Interviewer: An arginine juts from a helix in the middle of this site, on a DNA repair protein from Chryseobacterium. We start with two sequences.

The target: MEILVSYNTNNQSRIRITNHKEAYELIIKNWNLNIIEFQEECKVILMNKGNYVLGIYDVSKGGIDSSVVDIRIILAVALKCNATQLILVHNHPGGNLNPSSSDINITEKLKKACELLNLSLLDHLIITKHHYYSLNDENKFL

The 65-residue minibinder: SSTNERALKLLAEVLEDLLEEGSEEAREKAEKIAEVFKILFPEEDGVKLEVEFKGNKVTIELREN

The two are predicted to dock like this:
Amino acid sequence: MEILVSYNTNNQSRIRITNHKEAYELIIKNWNLNIIEFQEECKVILMNKGNYVLGIYDVSKGGIDSSVVDIRIILAVALKCNATQLILVHNHPGGNLNPSSSDINITEKLKKACELLNLSLLDHLIITKHHYYSLNDENKFL
Amino acid sequence: SSTNERALKLLAEVLEDLLEEGSEEAREKAEKIAEVFKILFPEEDGVKLEVEFKGNKVTIELREN
């Protein structure tokens, strides 16, 4: 299996994310907008302690529940890339920004596992083509 | 399953990289990572992850219950 992290900088120009709006602006540029309204996808933004982006990992196609999102894989990828901070992102094709129970459940599991490994799950963004919902900003973050 | 194999392979790569660094801090991190993943592996499939460190080498085995 090959780990694919889609982020490239040639002259060590680095992208720094300091708030959820900047995270959305980065991730929407890295989303397939032709299918964002038809296919659920989940990605994770991998960051270092300085809030610099190390990469974006494609976690799943087909939703966010435990049958398609394996937190062991997310954690192993983060550890291999020396990431210390993560932002989980997935889209809702139907346009509803409200988190489902599955969205909340996977967020809780990932956050607890990150804490055990001295990693930080900073946020979980639910996105659509034009808008986003930050679980952290809306007091849904554990 | 193939997800278990993916997770096992990635874990092995993480632990081997840390052991190759050779510092005491890297080894302590590897041991902590192994302990956390032992909690994560058996959650859904009735499997047990076994990890044994010997010098600069690690043995990783997935056993079914």
């Amino acid at each position: 299996m090959e780990i694919l992290v889609s982020y490239n900088t040639n002259n060590q120009s680095r992208i720094r994310i300091t708030n959820h709006k900047e995270a959305y602006e980065l991730i929407i540029k890295n989303w397939n907008l032709n299918i964002i309204e038809f296919q659920e996808e989940c990605k994770v933004i991998l960051m270092n302690k300085g809030n610099y982006v190390l990469g974006i990992y494609d976690v799943s196609k087909g939703g966010i529940d435990s049958s398609v999102v394996d937190i062991r894989i997310i954690l192993a990828v983060a550890l291999k890339c020396n990431a210390t901070q993560l932002i989980l992102v997935h889209n809702h094709p139907g346009g509803n920004l409200n988190p489902s129970s599955s969205d909340i459940n996977i967020t809780e599991k990932l956050k607890k596992a990150c804490e055990l490994l001295n990693l930080s799950l900073l946020d979980h963004l639910i996105i659509t083509k034009h808008h986003y919902y930050s679980l952290n900003d809306e007091n849904k973050f554990l | 399953s193939s997800t278990n194999e993916r997770a096992l392979k990635l874990l092995a790569e993480v632990l081997e990289d840390l052991l190759e660094e050779g510092s005491e801090e890297a080894r302590e991190k590897a041991e902590k990572i192994a302990e956390v993943f032992k909690i994560l592996f058996p959650e859904e499939d009735g499997v047990k992850l076994e990890v044994e460190f010997k010098g600069n080498k690690v043995t990783i085995e997935l056993r079914e219950n």

How do they meet?

Designer: Two binder helices surround that arginine, the target's Arg72, and cover a hydrophobic patch including its Ala76, Leu79, Leu116 and Leu117. Target Asp70 and Lys80 offer charges at the edges. Every structure and outcome here is computed rather than measured. Each mutant is built on and compared with the best design so far. Replaced residues are always the binder's, and the partners they touch are the target's.

Interviewer: Take lysine 32 to aspartate and glutamate 43 to histidine, in helix two. Lys32 hydrogen-bonds to Leu116's backbone; Glu43 has no steady partner. Is the predicted effect on affinity positive, negative or null?

Designer: Strongly negative, with no reliable binding arrangement. Aspartate cannot donate a hydrogen bond to a backbone carbonyl, which may matter, though the histidine could also be responsible.

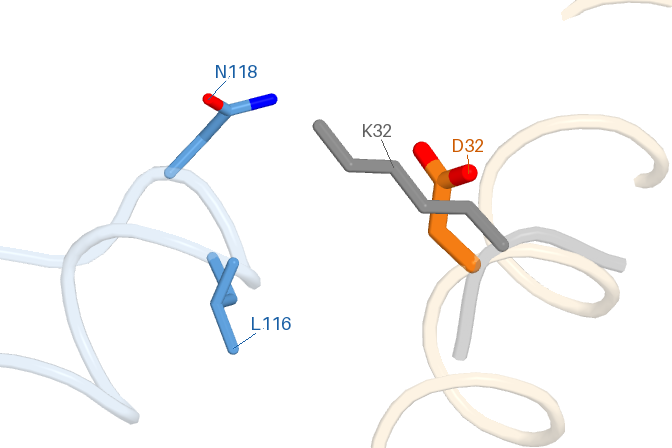
Lysine 32 to aspartate, overlaid on the earlier pose near Leu116 and Asn118, with the old side chain gray, the new one orange and target residues blue. The close-ups each come from a single predicted structure, whose polar contacts are dashed; some don't hold up in repeat predictions, and the text doesn't count them.

Interviewer: Arginine 6 to glutamine, in helix one, and phenylalanine 37 to tyrosine. Arg6 grazes Met1, Tyr57 and Ile73; Phe37 rests against Arg72 and Ala76. Does modelled binding survive intact?

Designer: No, it weakens sharply, and the binder's placement becomes uncertain. Tyrosine's hydroxyl may be costly to bury in this largely hydrophobic spot.

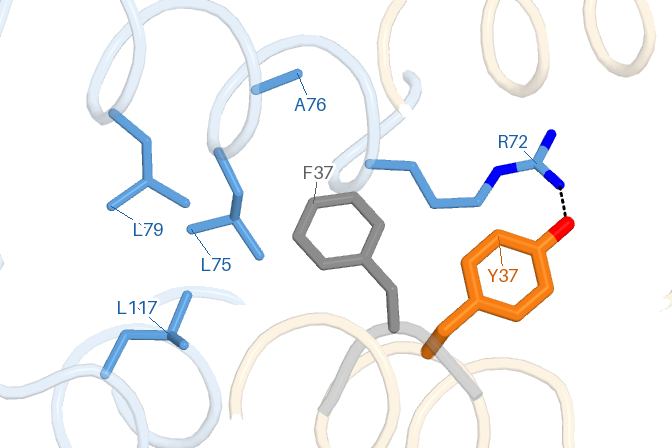
Phenylalanine 37 to tyrosine, with Arg72, Leu75, Ala76 and Leu79.

Interviewer: Phenylalanine 41 to leucine and glutamate 43 to aspartate. Phe41 lies against Arg72; Glu43 makes no lasting contact. How would you characterise the impact on the bound state?

Designer: It is predicted to be destabilised, with no trustworthy pose. Arginine's flat, charged tip favors aromatic neighbours, so losing the ring is a plausible cause.

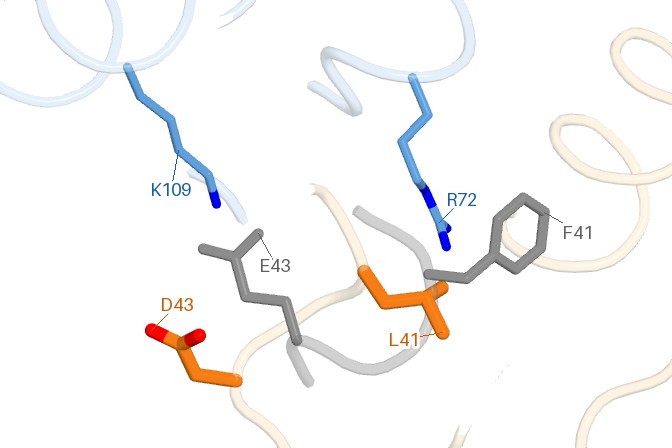
Phenylalanine 41 to leucine and glutamate 43 to aspartate, with Arg72 and Lys109.

Interviewer: Arginine 6 to alanine and alanine 7 to glycine. Arg6 brushes the target, and Ala7 sits against Arg72. Good or bad for predicted binding?

Designer: Very bad; no clear pose emerges. Both replacements remove packing surface, and glycine probably loosens helix one.

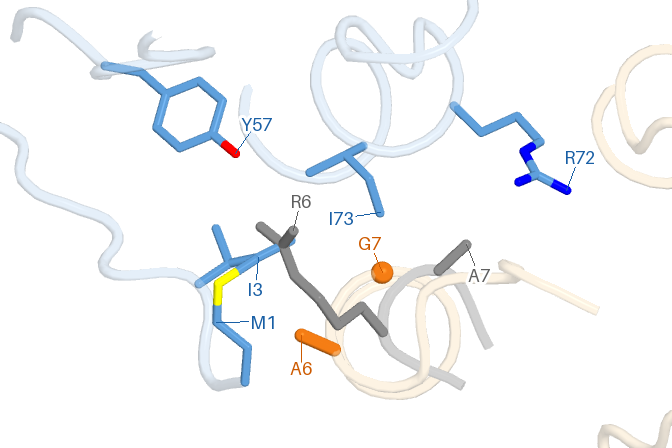
Arginine 6 to alanine and alanine 7 to glycine, with Met1, Tyr57, Arg72 and Ile73.

Interviewer: Asparagine 4 to glutamate and leucine 40 to methionine. Asn4 hydrogen-bonds to Arg72, and Leu40 packs against it. What is the expected effect on affinity?

Designer: Negative, and the docking is uncertain. Glutamate might seem a natural partner for arginine, but these longer, more flexible side chains may fit less well around it.

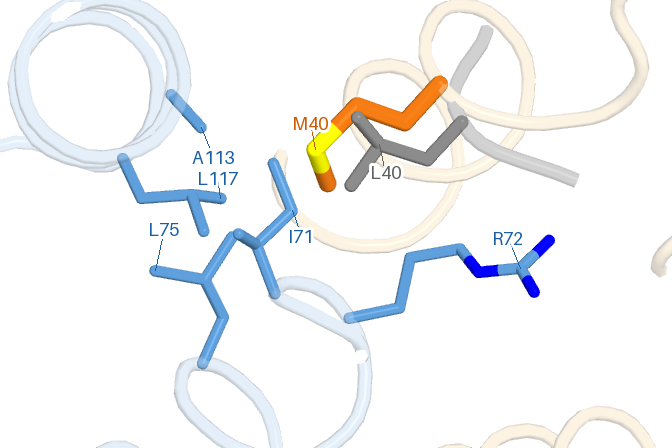
Leucine 40 to methionine, with Arg72, Leu75, Ala113 and Leu117.

Interviewer: Lysine 29 to arginine and isoleucine 39 to methionine, in helix two. Neither original has a steady partner. Does predicted binding hold up?

Designer: Yes, and it improves, so both replacements stay. Arg29 hydrogen-bonds to Leu117's backbone, Met39 skims Leu116, and binder Phe37 gains Leu75. Arginine's reach probably helps it find the carbonyl at the end of that target helix.

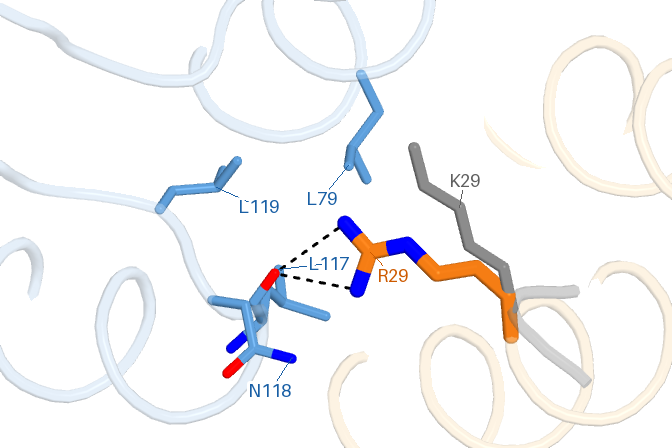
Lysine 29 to arginine, with Leu79, Leu117, Asn118 and Leu119.

Interviewer: Threonine 3 to glutamate and valine 14 to tyrosine, in helix one. Thr3 touches Asp70; Val14 nestles against Leu79 and Lys80. What happens to the bound state?

Designer: It is greatly destabilised in the prediction, leaving no dependable pose. Glutamate may repel Asp70, and tyrosine may be too large for valine's space.

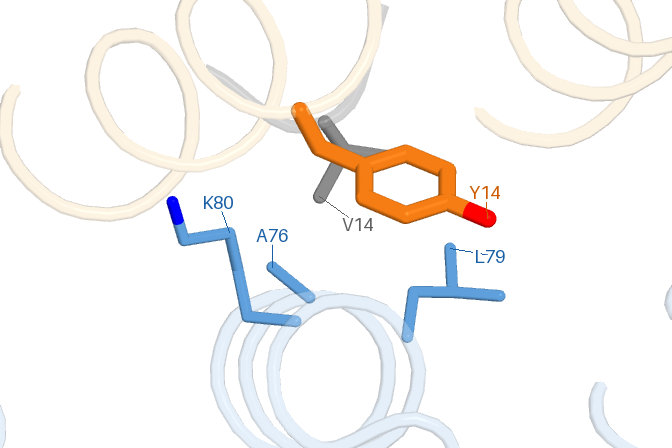
Valine 14 to tyrosine, with Ala76, Leu79 and Lys80.

Interviewer: Threonine 3 to glutamine and alanine 7 to valine, where the originals touch Asp70 and Arg72 respectively. Good or bad for modelled binding?

Designer: Good, and both are carried forward. Gln3 hydrogen-bonds to Asp70, while Val7 reaches Ile73 as well as Arg72. Binder Arg6 now packs against Ile73 and hydrogen-bonds to Tyr57. A neutral donor and a little more hydrophobic bulk seem to suit this corner.

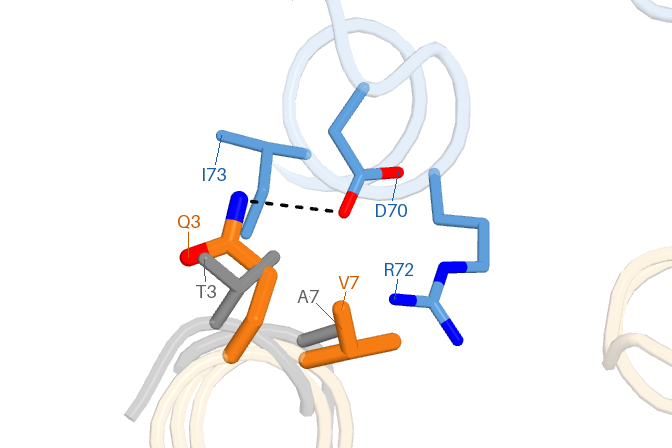
Alanine 7 to valine and threonine 3 to glutamine, with Asp70, Arg72 and Ile73.

Interviewer: Aspartate 17 to glutamate and methionine 39 to isoleucine. Asp17, in helix one, forms a salt bridge with Lys80; Met39 skims Leu116. Positive, negative or null for predicted affinity?

Designer: Essentially null, so neither stays. Glu17 only grazes Lys80, Ile39 loses Leu116, and binder Arg6 loses its packing against Ile73. That hints that Arg29 mattered more than Met39 earlier.

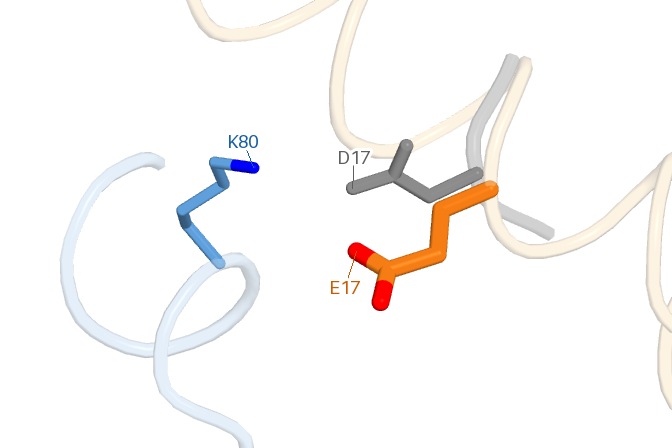
Aspartate 17 to glutamate, with Lys80.

Interviewer: Leucine 10 to isoleucine and glutamate 64 to proline. Leu10, in helix one, contacts Met1, Ile73 and Ala76; Glu64 is in a loop with no steady partner. Does binding survive?

Designer: Yes, and it is predicted to improve. We keep both. Ile10 packs against Ala76 and Lys80, while Pro64 stays clear of the target. Isoleucine's branching may fit better, or proline may stiffen the binder; the contacts don't settle it.

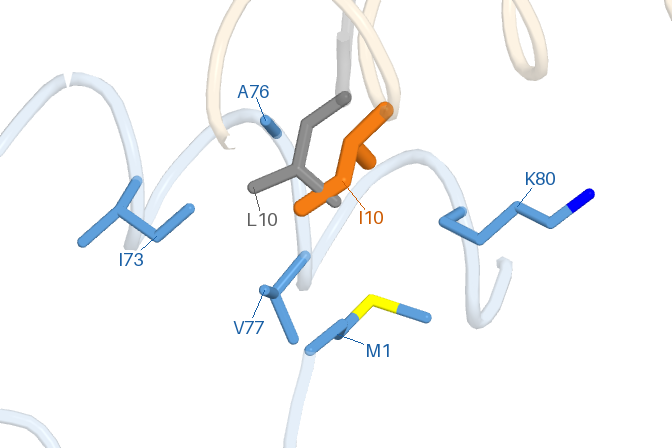
Leucine 10 to isoleucine, with Met1, Ile73, Ala76 and Lys80.

Interviewer: Isoleucine 10 to tryptophan and leucine 40 to tryptophan. Ile10 meets Ala76 and Lys80; Leu40 meets Arg72. How does the modelled bound state respond?

Designer: It is strongly destabilised. Trp10 covers Ile73, Ala76 and Val77, and Trp40 covers Arg72, Leu75 and Ala113. However, binder Arg6 loses its Tyr57 bond, and binder Glu13 its packing against Lys80. The bulky rings may push neighbours out of position.

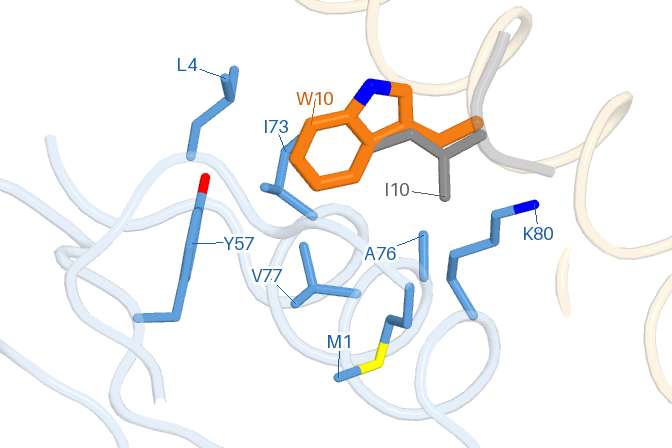
Isoleucine 10 to tryptophan, with Ile73, Ala76, Val77 and Lys80.

Interviewer: Lysine 32 to tryptophan and proline 42 to isoleucine, in helix two. Lys32 now only brushes Leu116, and Pro42 has no steady contact. Good or bad?

Designer: Good for predicted binding, and both join the best design so far. Trp32 hydrogen-bonds to Leu116's backbone. Ile42 finds no partner, but binder Glu44 now packs against Arg72 and forms a salt bridge with Lys109. Removing proline may let the helix end settle.

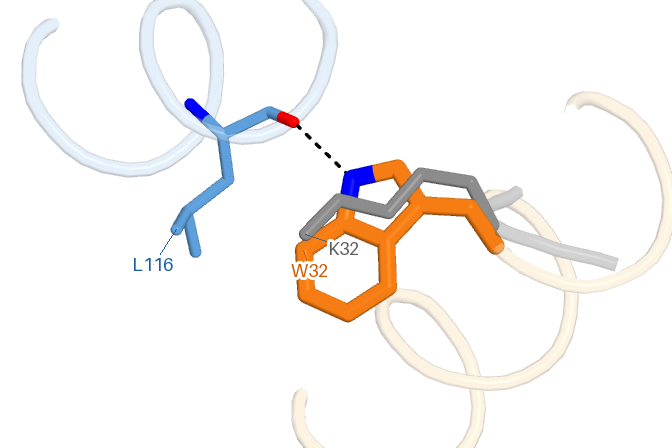
Lysine 32 to tryptophan, with Leu116.

Interviewer: Phenylalanine 41 to tyrosine and glutamate 44 to serine. Both originals touch Arg72, and Glu44 pairs with Lys109. Which way does computed affinity move?

Designer: Hardly at all, so neither is kept. Tyr41 stays against Arg72, which Ser44 merely grazes. The Lys109 bridge goes, as do the hydrogen bonds from binder Gln3 and Asn4. Binder Asp45 gains a salt bridge with Arg72, perhaps compensating.

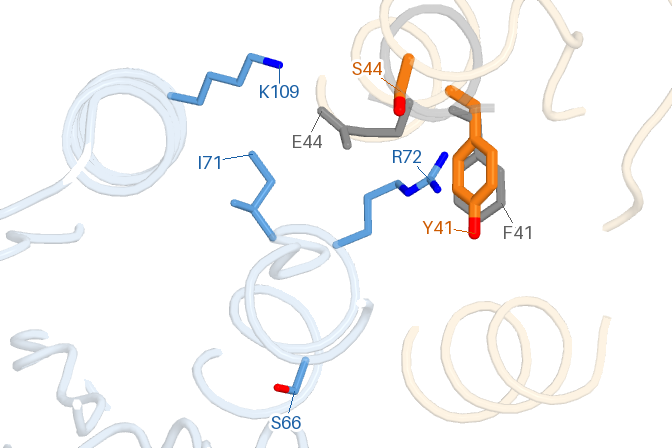
Glutamate 44 to serine and phenylalanine 41 to tyrosine, with Arg72 and Lys109.

Interviewer: Valine 7 to isoleucine and tryptophan 32 to lysine. Val7 contacts Arg72 and Ile73; Trp32 bonds to Leu116's backbone. Is predicted binding intact?

Designer: Yes, intact, though neither replacement is adopted. Ile7 keeps valine's partners, and Lys32 just brushes Leu116. Binder Asp45 pairs with Arg72, while Gln3 loses its Asp70 bond. Tryptophan looks dispensable, which points tentatively to Ile42 for the earlier gain.

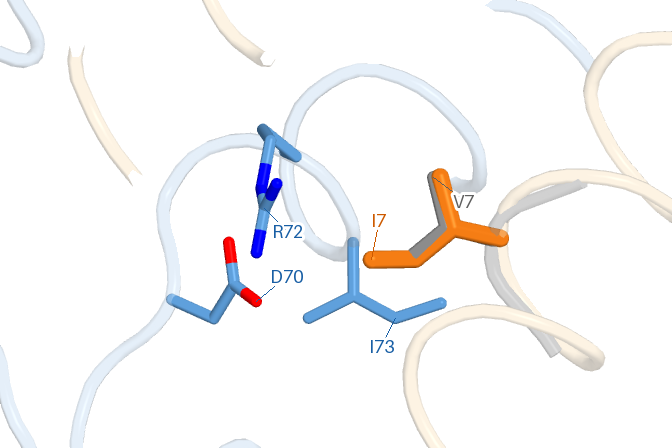
Valine 7 to isoleucine, with Asp70, Arg72 and Ile73.

Interviewer: Glutamate 13 to lysine and aspartate 17 to leucine. Both acids form salt bridges from helix one to Lys80. What becomes of the bound state?

Designer: It is predicted to be destabilised. Lys13 scarcely reaches Lys80, and Leu17 has no steady partner. Binder Gln3 loses its hydrogen bond, and Ile33 its packing against Leu117. Probably Lys80 misses having an opposite charge nearby.

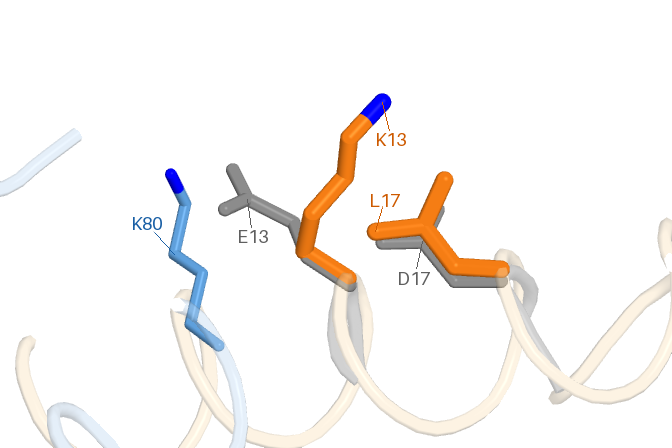
Glutamate 13 to lysine and aspartate 17 to leucine, with Lys80.

Interviewer: Valine 7 to isoleucine and phenylalanine 41 to tryptophan. Both originals lie against Arg72, and Val7 also touches Ile73. Good or bad for expected binding?

Designer: Neither, so the best design so far stands. Both new side chains keep those partners. Binder Gln3 and Asn4 lose their hydrogen bonds, while Asp45 pairs with Arg72. Position 41 seems to accept various aromatic rings.

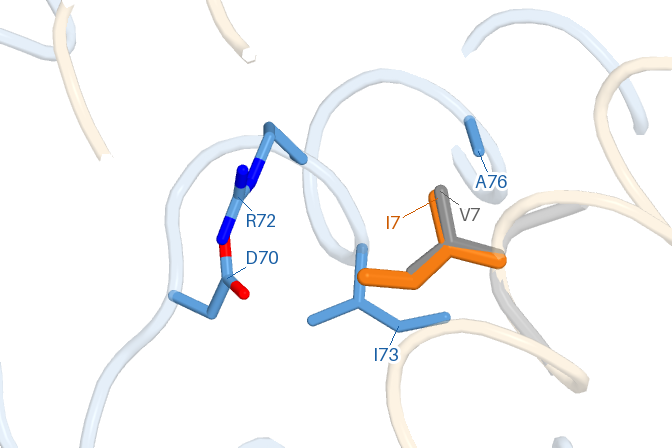
Valine 7 to isoleucine, with Asp70, Arg72, Ile73 and Ala76.

Interviewer: Arginine 29 to methionine and phenylalanine 37 to leucine. Arg29 bonds to Leu117's backbone; Phe37 spans Arg72, Leu75, Ala76 and Leu79. Positive, negative or null?

Designer: Strongly negative for predicted affinity, without a credible pose. Methionine cannot supply that hydrogen bond, and leucine probably underfills the centre. Either could account for it.

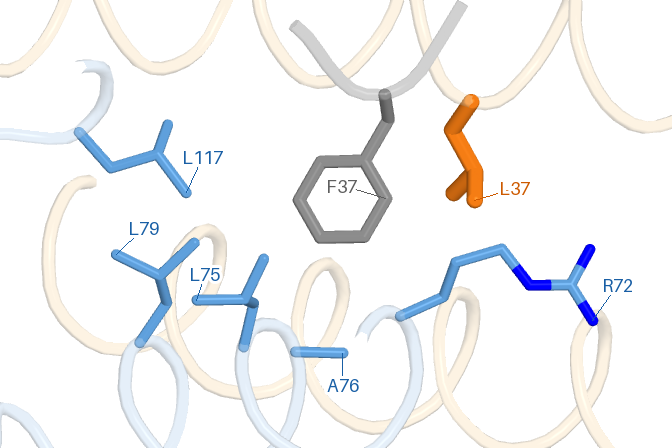
Phenylalanine 37 to leucine, overlaid on the earlier pose with Arg72, Leu75, Ala76 and Leu79.

Interviewer: Tryptophan 32 to glutamine and glutamate 35 to aspartate, in helix two. Trp32 bonds to Leu116's backbone; Glu35 has no lasting partner. Does modelled binding survive?

Designer: Yes, about unchanged, and neither is retained. Gln32 keeps the backbone bond and, like binder Arg29, gains one to Asn118. Asp35 remains unpartnered. Position 32 apparently accommodates quite different hydrogen-bond donors.

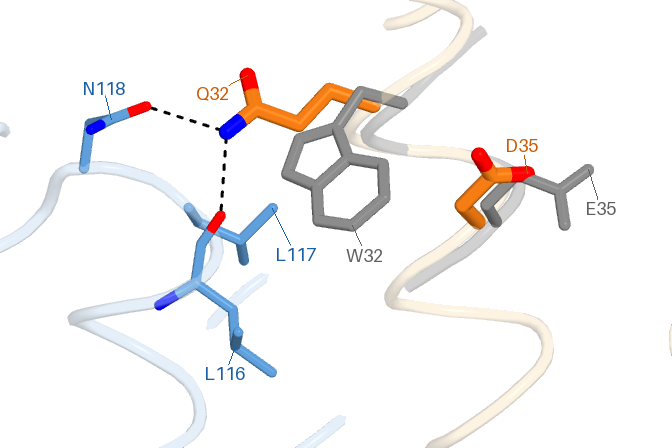
Tryptophan 32 to glutamine and glutamate 35 to aspartate, with Leu116, Leu117 and Asn118.

Interviewer: Glutamate 13 to leucine and aspartate 45 to serine. Glu13 packs and pairs with Lys80; Asp45, in helix two, grazes Arg72. What is the impact on the bound state?

Designer: It is essentially unaltered in the prediction, so neither stays. Leu13 still packs against Lys80, and Ser45 grazes Arg72. Binder Ile10 loses Lys80, and Glu44 sits near the like-charged Asp70. Binder Asp17 may be enough to satisfy Lys80.

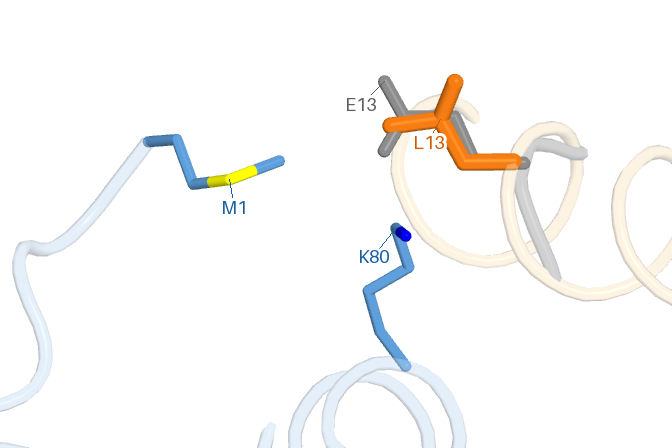
Glutamate 13 to leucine, with Met1 and Lys80.

Interviewer: Which design comes out best overall?

Designer: The one carrying Gln3, Val7, Ile10, Arg29, Trp32, Met39, Ile42 and Pro64. It is predicted to bind far better than the start, with a confidently modelled interface.

Its sequence: SSQNERVLKILAEVLEDLLEEGSEEARERAEWIAEVFKMLFIEEDGVKLEVEFKGNKVTIELRPN

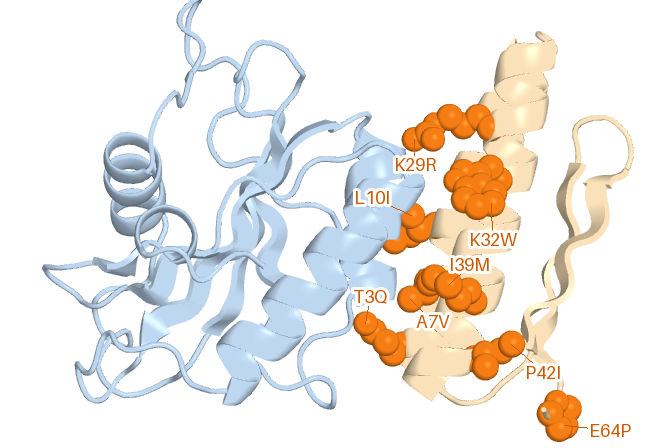
The final complex, with the target pale blue, the binder pale orange and side chains that differ from the start as orange spheres.

Interviewer: So what does this target want from a binder?

Designer: Replacements came in pairs, so individual roles are inferred. The predictions favor a close-fitting hydrophobic centre: the binder's Phe37, supported by Val14, Ile33, Val36 and Leu40, with valine or isoleucine at 7 and isoleucine at 10. Target Arg72 suits an aromatic ring at binder position 41, with Asn4 nearby.

At the edges, they favor hydrogen-bond donors at binder positions 29 and 32, facing the backbone of target Leu117 and Leu116. Glutamine suits position 3, opposite target Asp70, and at least one acid at 13 or 17 should face target Lys80.

They disfavor mutants with large rings at 10, 14 or 40, glycine at 7, acids at 3, 4 or 32, leucine at 41, or either tyrosine or leucine in place of Phe37.